# Designing a minibinder for a cyanobacterial cyclic nucleotide-binding domain

How can a small helical protein cover an oily surface bordered by polar and charged groups? Burying hydrocarbon pays, but any polar group buried with it gives up water and needs a new partner. That is the problem posed by this site on a cyclic nucleotide-binding domain-containing protein from Synechococcus sp. RSCCF101.

Target sequence: MLNRAAGERVAFPTGTPIFRQGADVRSIYAICRGVVDVEERDQQRMRYGAGDLFSYQDILLPNAVHTNSAVAATPVELVRVERLNFLNLVHLHPTLVIQLLAQQHRRLREQRANGSCWF

Starting binder, 73 residues in three helices: SSEFEKYVILLVLAYFILVAIMDGKNSPELKRAFKESMDEFYEQTKDDPELQKKVFKKAKKIVKEYKKILKKL

Computed backbone of the complex, before any changes:
Amino acid sequence: MLNRAAGERVAFPTGTPIFRQGADVRSIYAICRGVVDVEERDQQRMRYGAGDLFSYQDILLPNAVHTNSAVAATPVELVRVERLNFLNLVHLHPTLVIQLLAQQHRRLREQRANGSCWF
Amino acid sequence: SSEFEKYVILLVLAYFILVAIMDGKNSPELKRAFKESMDEFYEQTKDDPELQKKVFKKAKKIVKEYKKILKKL
Repeated sequence: MLNRAAGERVAFPTGTPIFRQGADVRSIYAICRGVVDVEERDQQRMRYGAGDLFSYQDILLPNAVHTNSAVAATPVELVRVERLNFLNLVHLHPTLVIQLLAQQHRRLREQRANGSCWF
Repeated sequence: SSEFEKYVILLVLAYFILVAIMDGKNSPELKRAFKESMDEFYEQTKDDPELQKKVFKKAKKIVKEYKKILKKL
């Protein structure tokens, strides 16, 4: 879906914050390799892996600053796509939206079934 | 994580699919994705009509702002 022309390839070692709660919302991230933990509401965490996108929620609402933090749970390779480029991709490539819908449906079902993330 | 915000995001994404369909990209996959998302939203919120109203109002406002931004691209 996202390719090198759409964004910037970046890498982080385990434990590295990708963004912190309160930082300006600038980008969406696609995971090429590894696992990212995103902390929703203090003690609740959502885990994202290869093929997933994260941070789209703060862009879509929109929020000026991140409402949560994202941390590399393993070594990660990401594609970082700036906000306007992401919105253009969504407009031009509706299959990206279908992928995001699948992720959003999964999150809604997990919230109802469990109510918490172990991290 | 606010349940409200998660449903707003769902409807914003569904709206982007709807815009693509209205622009002539009316594949069966897009139509199915839109229908499934709206069915999910209604099924999950059917017992809370105030939540439905708030989510729709917020999502429509967000999408209107994004249409303005996309015209500049």

All structures and binding effects here come from computation, and only experiments could confirm them. Each round applies one or more substitutions to the reference, the best design so far, and is judged against it.

## The first helix and its neighbors

Q: What happens with S2T, at the binder's amino terminus?

A: It is predicted to be tolerated, and the reference stays. Binder S2 has no stable partner, and threonine only grazes target D42. The salt bridge from binder K6 to target E40 disappears without evident cost.

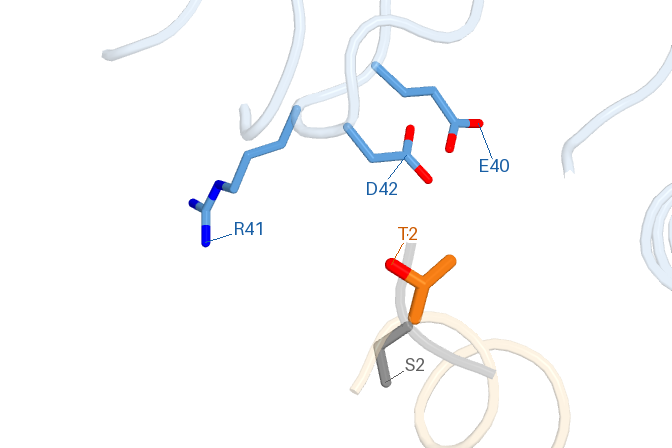
S2T near target E40, R41 and D42, with the old side chain gray, the new one orange and target residues blue. These views use one predicted model apiece and draw its polar contacts as dashes; the text goes by what most predictions agree on, which may be fewer bonds.

Q: How does K6D, in the first helix, fare?

A: Predicted affinity falls steeply. Binder K6 pairs with target E40, hydrogen-bonds to Q111 and, through its backbone, to Q104, and lies against L108. Aspartate yields no reliable model of the complex. It probably lacks the reach for this packing and brings a negative charge toward target E40.

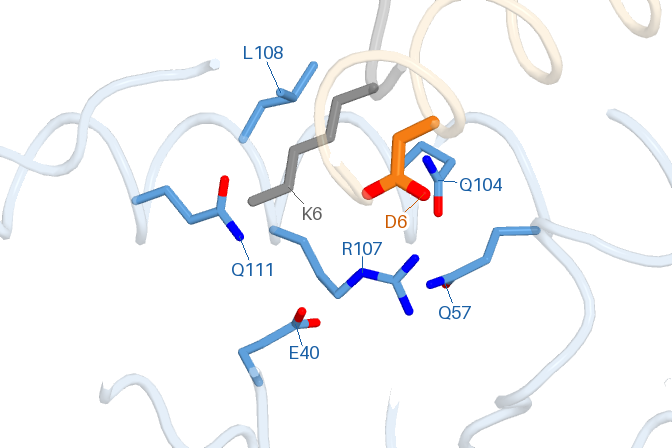
K6D with target E40, Q57, Q104, R107, L108 and Q111.

Q: What about L10V+A14K+S37L, spanning the first two helices?

A: The set is predicted to be severely damaging. In the reference, binder L10 rests on target Q104 and H105, A14 brushes L101, and S37 hydrogen-bonds to H105. The variant cannot be placed with confidence. A lysine beside oily L101 or the loss of serine's hydroxyl could be responsible, but we cannot separate the causes.

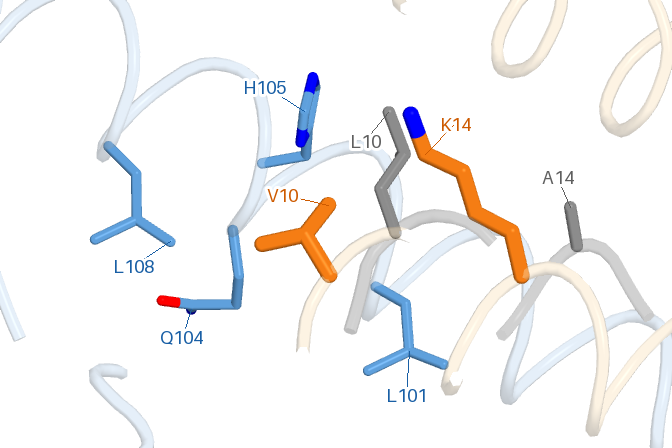
L10V+A14K with target L101, Q104, H105 and L108.

## The loop and the hydrophobic face

Q: Does K25R, in the loop after the first helix, matter?

A: Predicted affinity holds steady, so we keep the reference. Both side chains hydrogen-bond to the backbone of target L92 and lean on P94, and arginine adds some packing on L92. Either long, basic donor seems to serve.

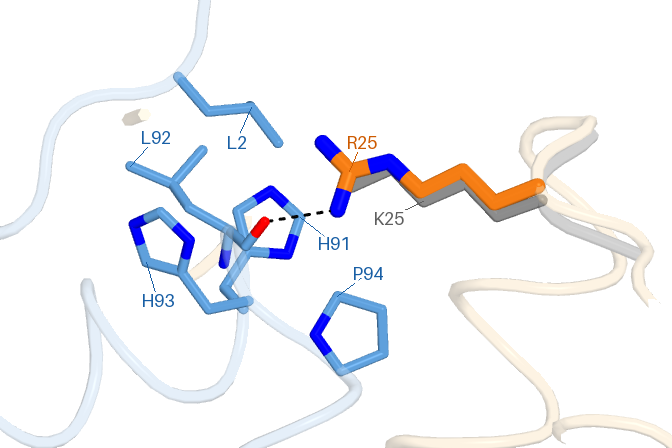
K25R with target L2, H91, L92, H93 and P94.

Q: And I62M, in the third helix?

A: This is predicted to be tolerated, though it is not adopted. Methionine covers target L61 as isoleucine does. Elsewhere, binder F16 gains target L60 while binder E5 and V8 release target L61, among other shifts that apparently cancel.

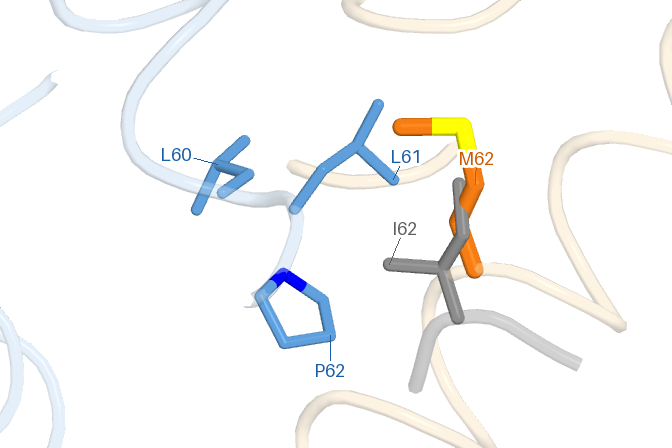
I62M with target L60, L61 and P62.

Q: What follows from L13W+L30W+K58L, one substitution in each helix?

A: Predicted affinity falls sharply, and no dependable complex emerges. Binder L13 normally nestles among target L60, V97, L100, L101 and Q104. Binder L30 covers target P94 and I98, while K58 hardly reaches L61. The tryptophans are oily enough but plausibly too large, although neither is tested alone.

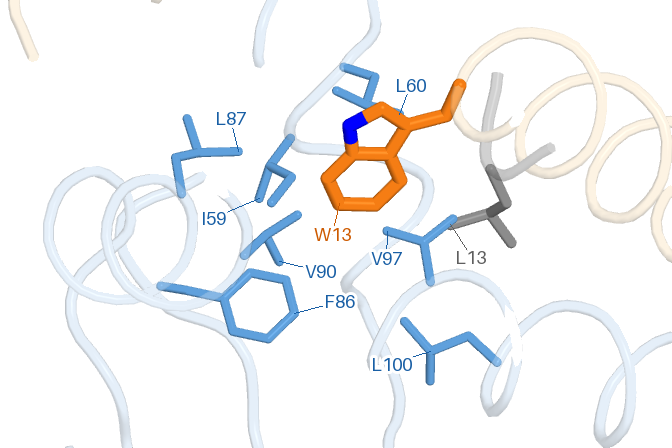
L13W with target I59, L60, F86, L87, V90, V97 and L100.

Q: How does S2A+L13K+E29D compare?

A: It is predicted to be heavily damaging, again with no trustworthy binding arrangement. Binder S2 has no lasting contact to lose, and E29 rests on target I98. The main suspect is L13K, which would bury a charge among the target's leucines. Both sets that replace L13 fare badly, suggesting that size and polarity each matter there.

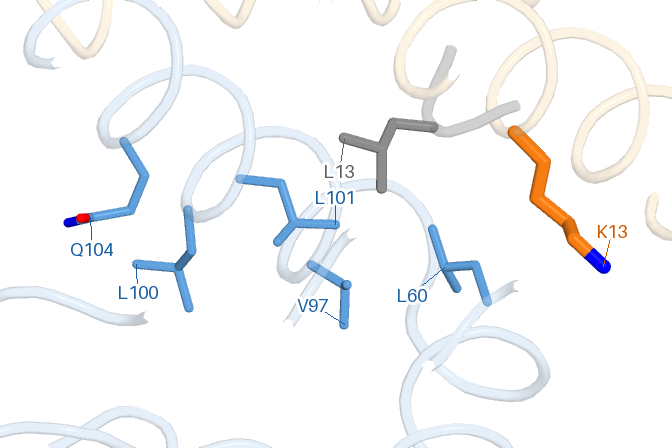
L13K with target L60, V97, L100, L101 and Q104.

## Along the target's last helix

Q: What does E3L+S37T do?

A: The pair is predicted to be advantageous and becomes the reference. Binder L3 settles against target Q111, which glutamate only skims. Binder T37 keeps serine's hydrogen bond to target H105 and adds packing on L101 and H105. Threonine offers extra hydrocarbon while retaining the hydroxyl that leucine lacks, an appealing explanation, though the credit may belong to either substitution.

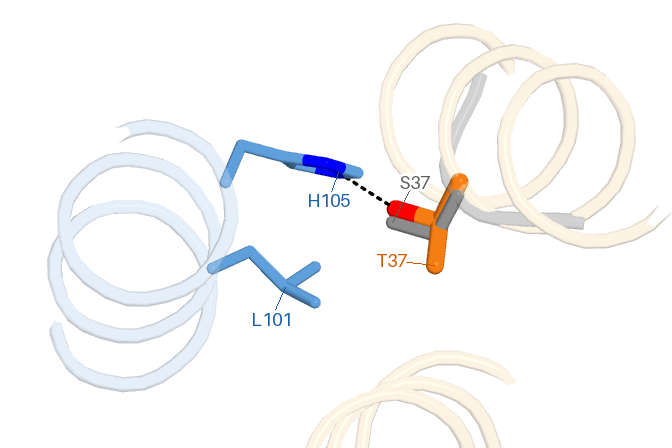
S37T with target L101 and H105.

Q: What comes of L10K+I17V+L73Q?

A: Predicted affinity falls. Binder L10 lies against target Q104, H105 and now L108, whereas lysine only grazes L101 and Q104. Binder V17 keeps target V97 but no longer reaches L101, and the terminal Q73 lets go of target N88. Packing thins at all three positions, which probably adds up to the decline.

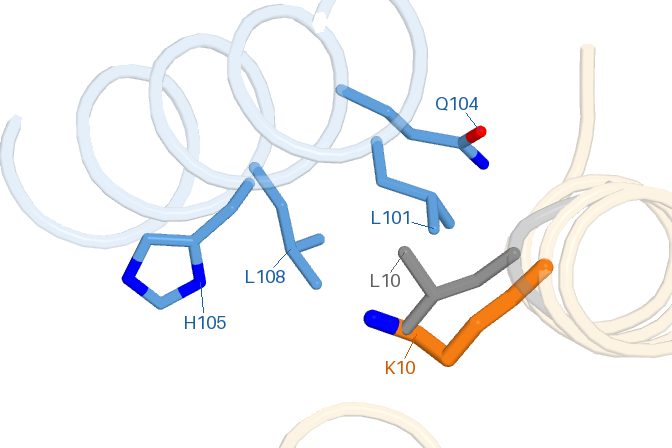
L10K with target L101, Q104, H105 and L108.

## The third helix and the polar flank

Q: What is the effect of L70F, late in the third helix?

A: Predicted affinity rises, and L70F is carried forward. Leucine and phenylalanine both meet target H91, but a flat ring may fit the histidine better. Binder F16 also picks up target L60, and binder K25 gains a hydrogen bond to the H91 backbone. With a lone substitution, we can assign the gain.

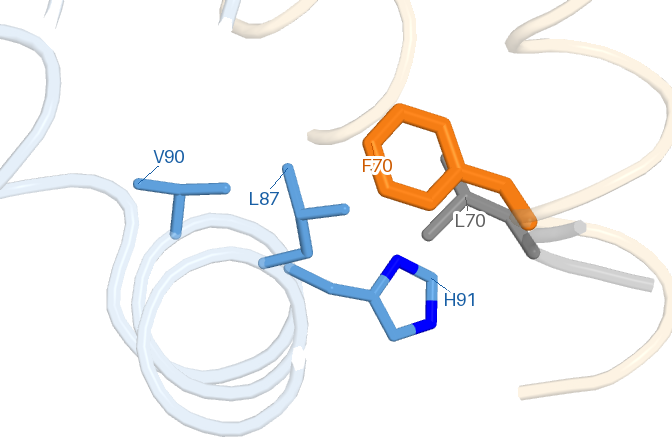
L70F with target L87, V90 and H91.

Q: Where does E5F+L10E+E40F leave us?

A: It is predicted to be tolerated, and the reference stands. Binder F5 rests more fully on target L61. Binder E10 hydrogen-bonds to target H105 and keeps L108. Binder F40 trades glutamate's hydrogen bond to H105 and salt bridge with target R109 for packing on H105, L108 and R109. Position 10 can thus be charged, at least in this company, perhaps because glutamate finds a partner where lysine does not.

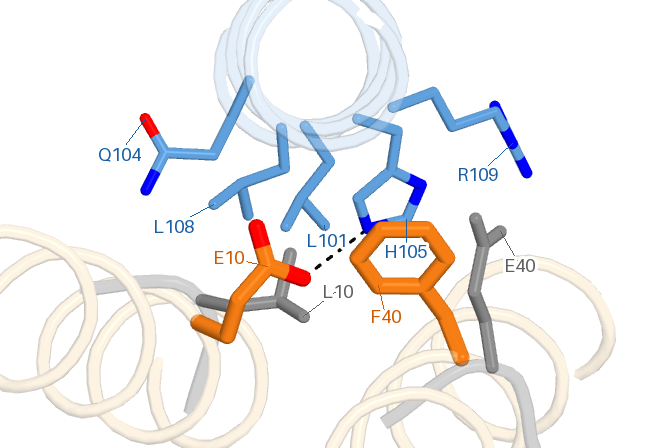
L10E+E40F with target L101, Q104, H105, L108 and R109.

Q: How about Q44E+Y66L, in the second and third helices?

A: This pair is predicted to be strongly damaging, even though binder E44 gains a salt bridge with target R112. Binder Y66 hydrogen-bonds to the backbone of target I59 and L60 and packs against L60 and L87. Leucine retains only L87, and binder I9, L13 and I17 also lose some packing. Removing the ring is the likelier cause.

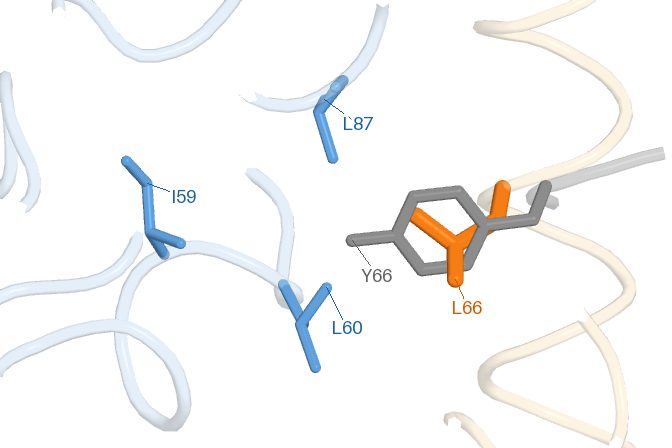
Y66L with target I59, L60 and L87.

## The target's tail and the rims of the site

Q: What happens with I9V+D48Y+L51F?

A: The set is predicted to be advantageous and becomes the reference. Binder V9 keeps isoleucine's partners, target Y56, Q57, L61 and Q104. Binder D48, in a loop, and L51, in the third helix, have no steady partners, but Y48 meets target W118 and F51 meets W118 and F119. This new aromatic cluster probably explains the gain, though no substitution is isolated.

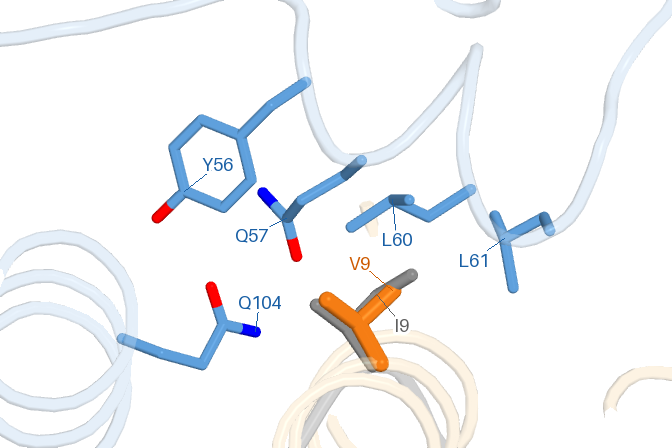
I9V with target Y56, Q57, L60, L61 and Q104.

Q: Does V8A+E40K change the picture?

A: Predicted affinity is essentially unchanged, as is the reference. Binder A8 withdraws from target L61, and K40 still leans on target H105 without glutamate's hydrogen bond. Binder position 40 has now accommodated acidic, aromatic and basic side chains, so its charge seems secondary.

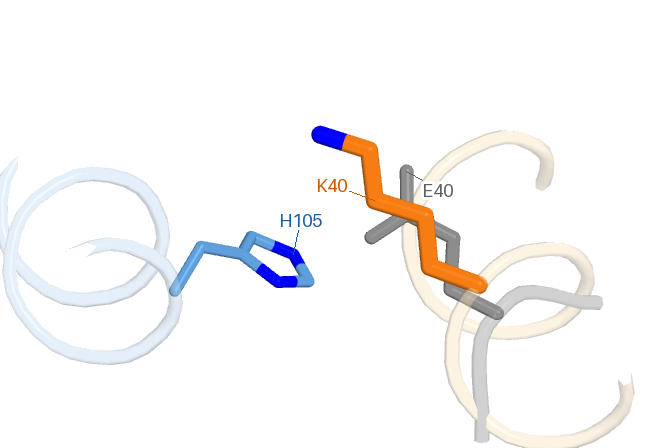
E40K beside target H105.

Q: What is the result of F16Y+Y48D?

A: It is predicted to be damaging. Binder Y16 keeps target V90 and V97 but swaps L60 for H91, bringing a hydroxyl into largely oily surroundings. Binder D48 loses target W118, and F51 slips off F119. Either the hydroxyl or the weakened hold on the tail could account for this.

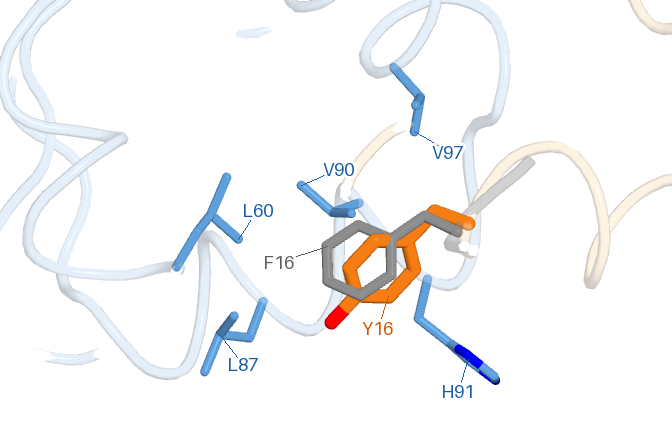
F16Y with target L60, L87, V90, H91 and V97.

Q: And Y48R+Y66F+F70Y?

A: The set is predicted to be tolerated and does not displace the reference. Binder R48 still lies against target W118. Binder F66 gives up its hydrogen bonds but keeps target L60 and L87, while Y70 keeps H91, packs on L87 and hydrogen-bonds to its backbone. Set beside Y66L, this suggests that the ring at 66 matters more than the hydroxyl, although Y70 may be compensating.

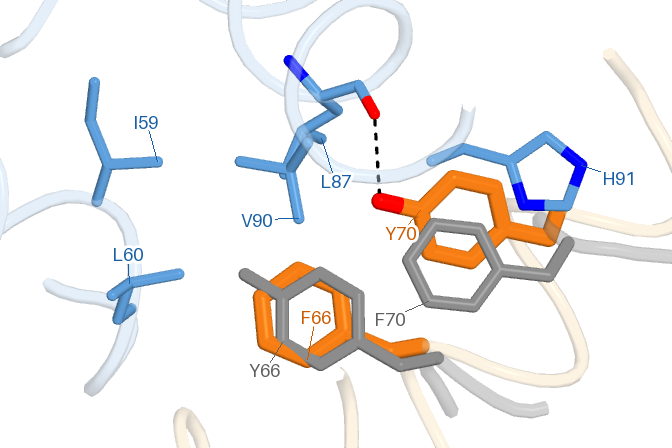
Y66F+F70Y with target I59, L60, L87, V90 and H91.

## What this target asks of a binder

The best design carries E3L+I9V+S37T+D48Y+L51F+L70F. Its predicted affinity is far above that of the start, and its interface is modelled with confidence.

Final sequence: SSLFEKYVVLLVLAYFILVAIMDGKNSPELKRAFKETMDEFYEQTKDYPEFQKKVFKKAKKIVKEYKKIFKKL

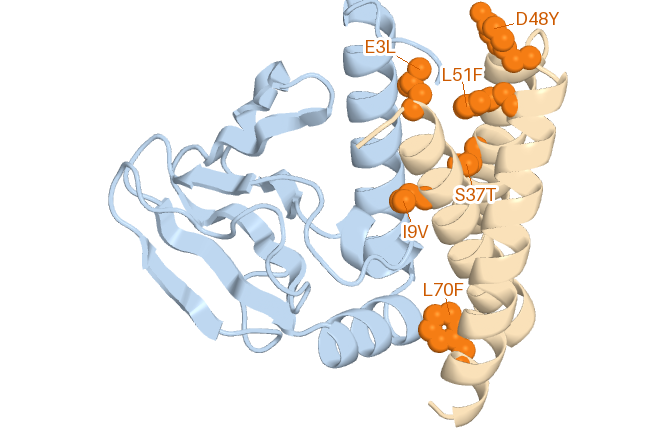
The final complex, with the target pale blue, the binder pale orange and side chains that differ from the start as orange spheres.

The predictions favor a hydrophobic core, with binder V9, L13, F16, I17 and L30 covering the target's L60, L61 and the stretch from V90 to L101. Along the target's last helix, they favor a long, basic side chain at binder position 6, leucine at 3 and threonine at 37, with leucine a sound choice at 10. Aromatic rings at binder 66 and 70 suit target L60, L87 and H91. At binder 48 and 51, broad side chains that can lie against target W118 and F119 are preferred. Binder positions 2, 8, 25, 40 and 62 appear forgiving.

The clearest thing to avoid is aspartate at binder position 6. Evidence from combined substitutions also argues against bulk or charge at 13, lysine at 10 or 14, losing the ring at 66, and pairing a hydroxyl at 16 with aspartate at 48. Overall, the predictions favor snug nonpolar packing, extended at the edges, with polar groups placed where they have partners.